Client: The target is a DUF503 domain-containing protein from Eubacteriales: MTTLSARLTFYIPYSVSLKDKRQVCRSLVEKTRNRFNVSIAEVDTQDAHKTLTLGIAVVSGDTAHAQRSLNQIIRFMEEHAEAELIDIEEGA

The starting nanobody, numbered sequentially rather than by an antibody scheme, is: DVQLVESGGGVVQPGGSLRLSCVASGYTVSNLFMGWYRQAPGKEREKVAHIAKPDNIFYADSAKGRFTISRDESKNTVYLQMNSLRPEDTAAYYCRANRKTLIFGYWGQGTLVTVSS

Consultant: The structures and binding effects I describe may be plausible, but all are computed, not measured.

Client: The first trial makes F33→M in the binder's CDR1 and I103→V in CDR3. What happens?

Consultant: The pair is predicted to bind better and becomes the current lead. M33 still rests on target I86, D87 and I88, but leaves L85. V103 trades target A6 for I74, keeping L70, E90 and a backbone hydrogen bond to N71. Binder R96 also gains a salt bridge to target E90. Neither mutation can be credited alone.

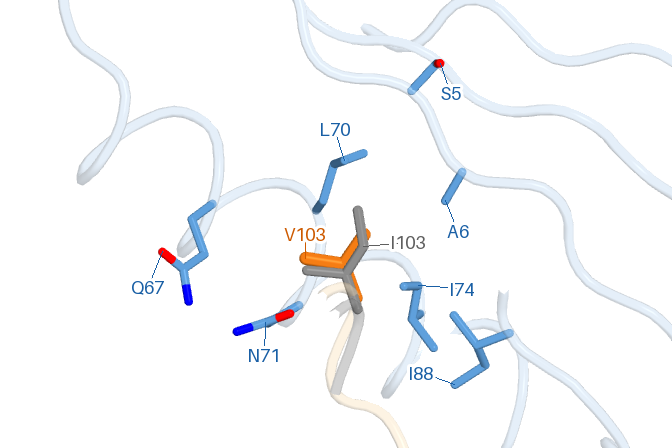
I103→V near target A6, L70, N71 and I74, with the old side chain gray, the new one orange and target residues blue. Dashes in these pictures mark polar contacts in a single prediction; only those that persist from model to model count as bonds in the text.

Client: What about N98→D in CDR3?

Consultant: It is predicted to be strongly deleterious. N98 lies against target I88, whereas the variant cannot be placed reliably. A negative charge may be unwelcome so near target D87.

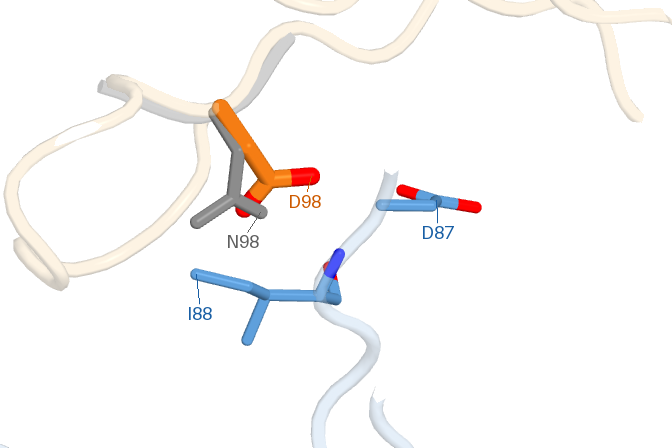
N98→D laid onto the earlier design's pose, beside target D87 and I88.

Client: And G105→P, further along that loop?

Consultant: This mutation is predicted to be neutral, so glycine stays. Proline settles against target E90, which glycine only grazes, but the added contact brings no evident gain.

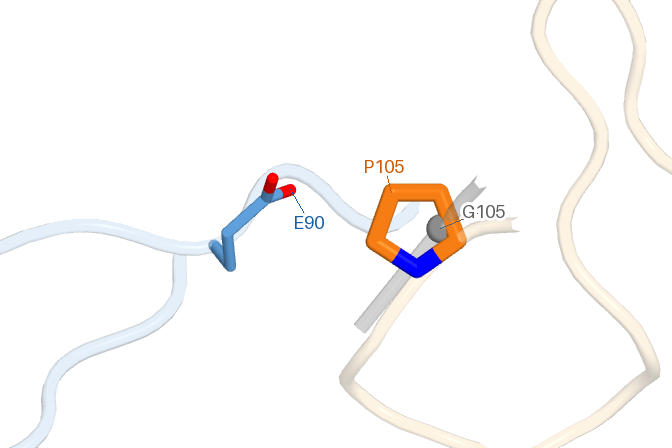
G105→P beside target E90.

Client: How does T101→I in CDR3 fare?

Consultant: The variant is predicted to bind worse. Threonine contacts I74, R75 and E78 on the target's helix, while isoleucine keeps only R75. A larger, wholly nonpolar side chain may fit poorly among those charged residues.

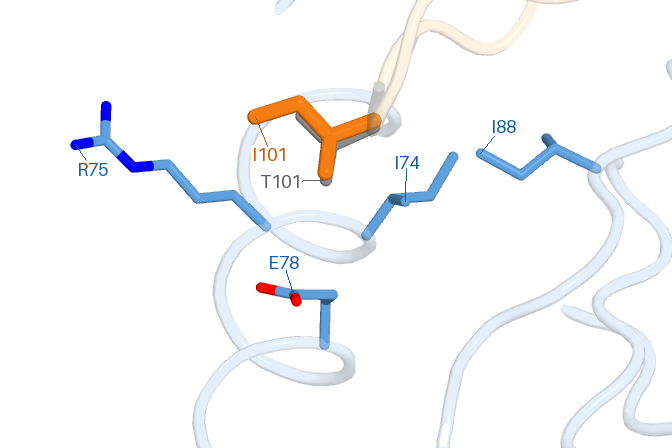
T101→I with target I74, R75 and E78.

Client: What does its neighbour L102→M do?

Consultant: It is predicted to be neutral and is not kept. Both side chains merely brush target N71 and I88, so there is probably little to gain or lose.

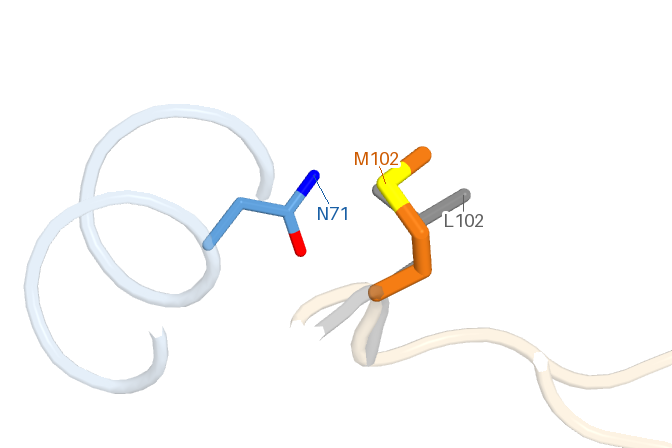
L102→M near target N71.

Client: What about T101→G?

Consultant: That is predicted to be beneficial, and it joins the current lead. Threonine's packing on the helix gives way to a backbone hydrogen bond with target R75, while binder N56 loses contact with target Y11. Removing the side chain may let the loop approach more closely, or adopt a shape that comes easily only to glycine.

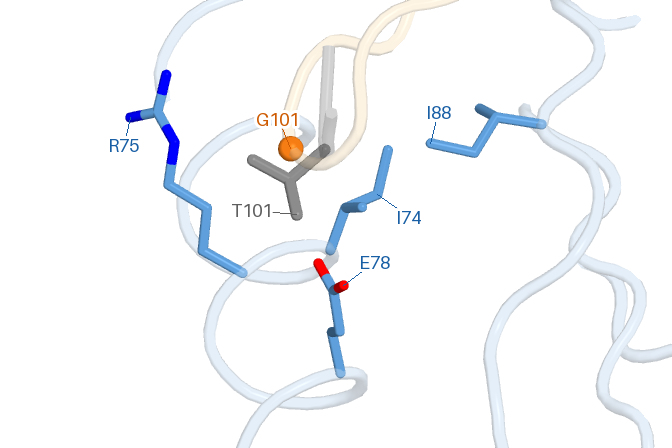
T101→G with target I74, R75 and E78.

Client: This trial combines M33→N with G105→R. What is the result?

Consultant: The design is predicted to bind far worse. It has no dependable modelled placement, whereas in the current lead M33 covers target I86, D87 and I88 and G105 skims E90. Polar asparagine may suit the isoleucines poorly, or arginine may crowd the loop; the trial cannot separate them.

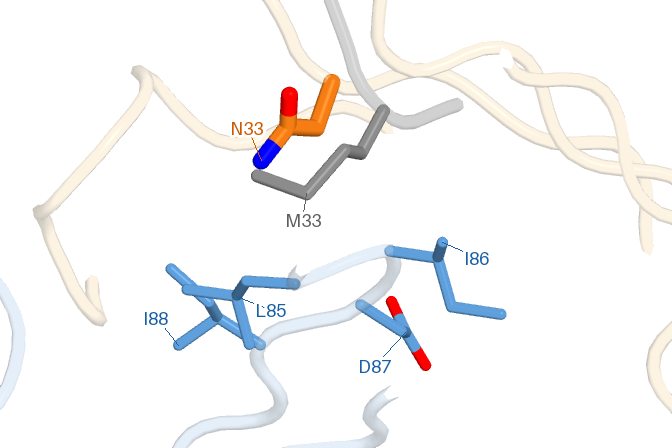
M33→N with target L85, I86, D87 and I88.

Client: And N56→R in CDR2?

Consultant: It is predicted to bind better and is carried forward. Asparagine touches target I86; arginine instead lies against Y11 and forms a salt bridge with E84. Its length and positive charge plausibly suit this acidic strand. Binder F58 also gains packing on target Y11 and I86, while binder K100 loses its packing on E78 but keeps the salt bridge.

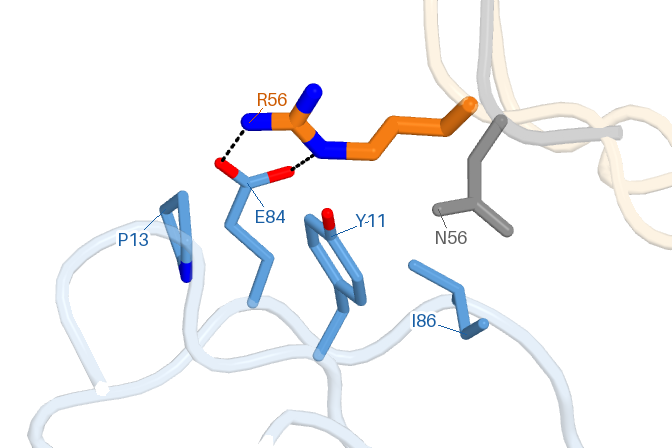
N56→R with target Y11, E84 and I86.

Client: What comes of L102→Y?

Consultant: Binding is predicted to be about the same, so the current lead stands. Like leucine, tyrosine makes only glancing contact with target N71, I74, R75 and I88.

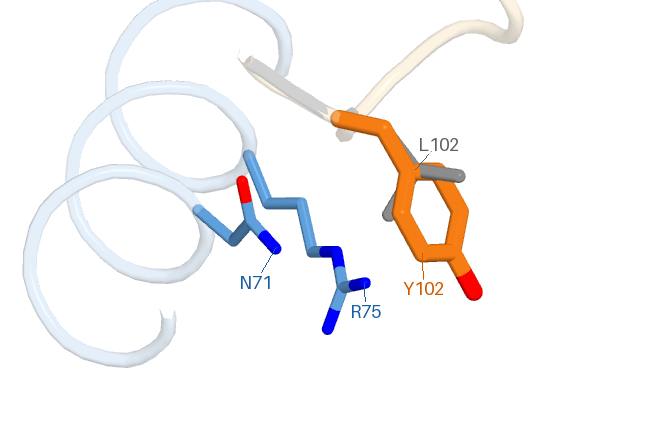
L102→Y near target N71 and R75.

Client: Suppose L102→Y comes with R96→K and K100→S, all in CDR3?

Consultant: Together they are predicted to be beneficial, and all three enter the current lead. K96 keeps arginine's salt bridge to target E90 and its hydrogen bond to the I88 backbone, but gives up D87 and E89. S100 replaces a salt bridge to target E78 with a hydrogen bond, Y102 remains peripheral, and binder M33 picks up target L85. Since L102→Y alone looks neutral, the other two mutations may matter more, though the contacts do not clearly explain the gain.

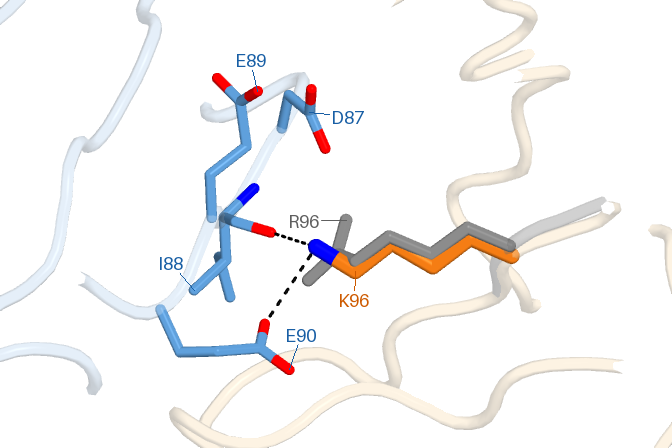
R96→K with target D87, I88, E89 and E90.

Client: What about K96→E, N98→I and G105→L together?

Consultant: They are predicted to be severely deleterious, leaving no trustworthy model of the complex. In the current lead, K96 and N98 hydrogen-bond to the backbone of target I88, K96 pairs with E90, and G105 makes a backbone hydrogen bond to E90. Glutamate probably repels this acidic strand, isoleucine cannot form side-chain hydrogen bonds, and leucine adds bulk. Any of these could contribute.

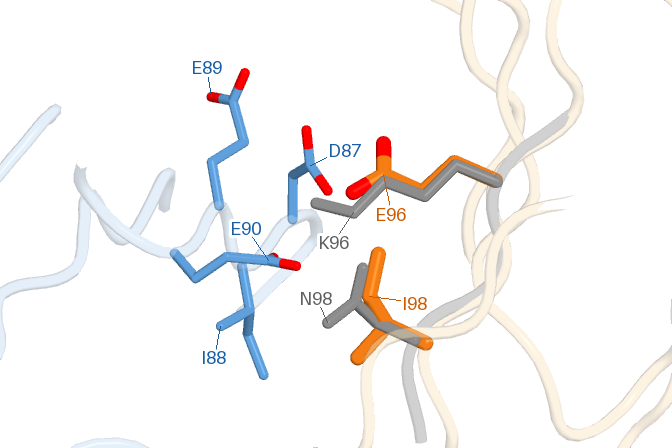
N98→I and K96→E laid onto the earlier design's pose, with target D87, I88, E89 and E90.

Client: How do V103→T and F104→Y in CDR3 compare with the current lead?

Consultant: This pair is predicted to bind far worse. T103 retains valine's contacts with target L70, I74 and N71 and adds a hydrogen bond to Q67. Y104, however, loses phenylalanine's packing on target L4 and Q67 and hardly reaches E90. Binder K96 and G105 lose their bonds to E90 too. Each mutation introduces a hydroxyl, which may be costly in a patch suited to nonpolar side chains.

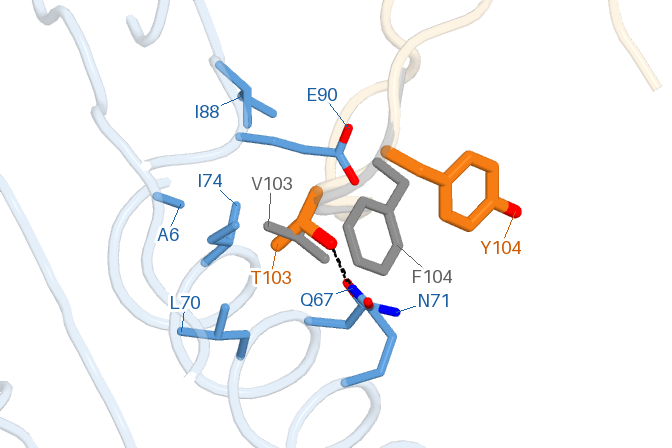
V103→T and F104→Y with target Q67, L70, N71, I74 and E90.

Client: And A52→D in CDR2, with G101→S and G105→S?

Consultant: The combination is predicted to be strongly deleterious. D52 still meets target I86, but puts a charge against that nonpolar side chain. S101 rests on target R75 without glycine's backbone hydrogen bond, and S105 still hydrogen-bonds to E90. Binder K96 switches from target E90 to D87, while binder K47 loses its salt bridge to E89 and H50 its bond to the I86 backbone. The disturbance is widespread, and no single mutation can be blamed.

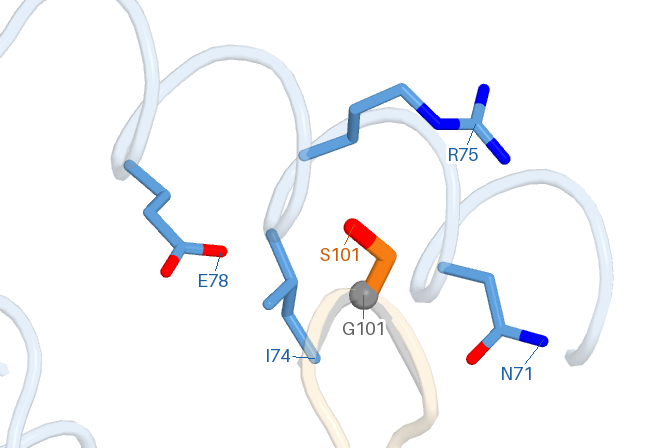
G101→S with target N71, I74, R75 and E78.

Client: What does G101→L do by itself?

Consultant: It is predicted to bind far worse. Leucine lies against target I74, R75 and E78, but the backbone hydrogen bond to R75 disappears, as does binder S100's bond to E78. Extra packing apparently cannot replace the close fit that glycine allows.

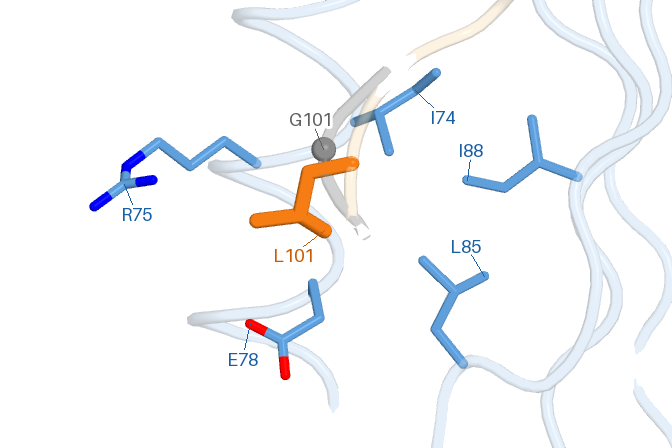
G101→L with target I74, R75 and E78.

Client: And F58→L in CDR2?

Consultant: That is predicted to be neutral, and phenylalanine stays. Leucine keeps target I86 and loses Y11, suggesting that the ring's contact with Y11 is dispensable.

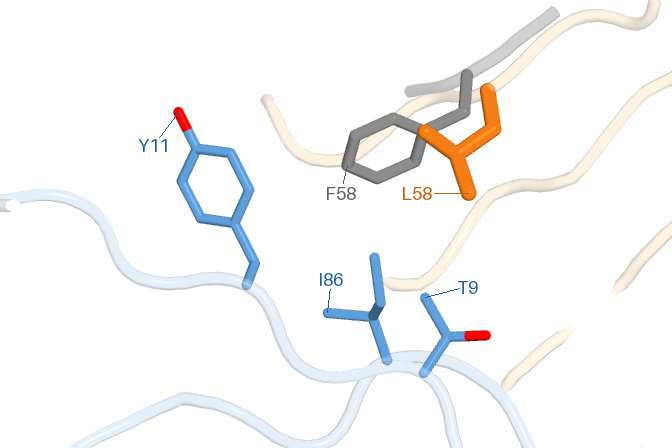
F58→L with target T9, Y11 and I86.

Client: What happens with G101→T plus G105→A?

Consultant: The variant is predicted to bind much worse. T101 leans on target R75 in place of the backbone hydrogen bond, and A105 loses the bond to E90 without finding a stable contact. Again binder K96 shifts from target E90 to D87, and binder K47 lets go of E89. This agrees with the earlier preference for glycine at 101, although alanine may share the cost.

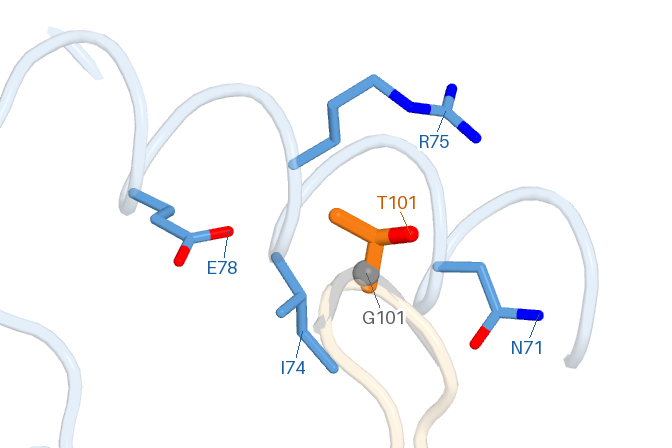
G101→T with target N71, I74, R75 and E78.

Client: How about Y102→S?

Consultant: It is predicted to be deleterious, so tyrosine stays. Serine keeps faint contacts with target N71, I74 and I88 but not R75, and binder G105 loses its backbone bond to E90. Because leucine, methionine and tyrosine behave alike here, a sizeable side chain may support the loop's shape; the direct contacts explain little.

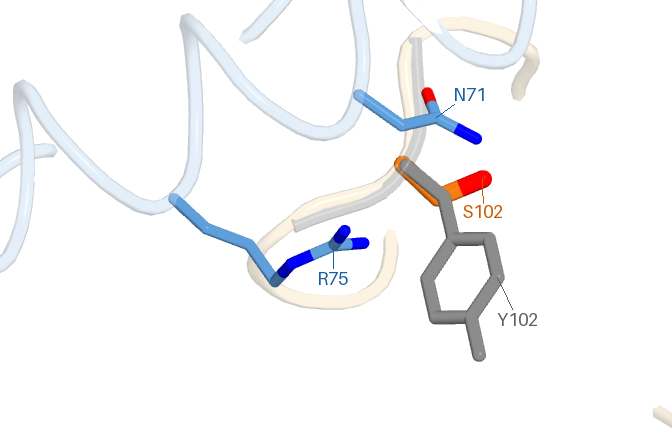
Y102→S near target N71 and R75.

Client: Which design is best overall?

Consultant: The one carrying F33→M, N56→R, R96→K, K100→S, T101→G, L102→Y and I103→V. It is predicted to bind far better than the starting nanobody, with a confidently modelled interface: DVQLVESGGGVVQPGGSLRLSCVASGYTVSNLMMGWYRQAPGKEREKVAHIAKPDRIFYADSAKGRFTISRDESKNTVYLQMNSLRPEDTAAYYCKANRSGYVFGYWGQGTLVTVSS

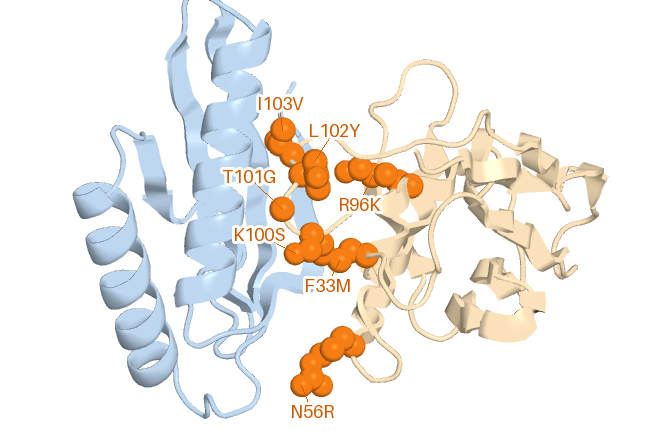
The whole final complex, with the target pale blue, the binder pale orange and side chains that differ from the start as orange spheres.

Client: So what does this target want from a binder?

Consultant: Along the target's acidic strand, the predictions favor positive charges and hydrogen-bond donors. Binder K53 and R56 pair with E84, K47 with D87 and E89, and K96 with E90. Binder H50, K96 and N98 bond to the strand's backbone, while framework Y37 and W107 bond to target E89 and E90. Nonpolar binder M33, A52 and F58 cover target I86, with leucine also tolerated at 58.

Against the target's helix, they favor a compact CDR3: S100 bonding to E78, G101 making a backbone bond to R75, nonpolar V103 on L70 and I74, and F104 on Q67 and nearby L4. Binder position 102 seems to need size more than a particular chemistry, and 105 accepts glycine or proline.

They disfavor a side chain at binder position 101, aspartate at 98 and serine at 102. Acidic residues at 52 or 96, asparagine at 33, hydroxyls at 103 and 104, and the other replacements tried at 98 and 105 also look risky, though that evidence comes only from combined mutations.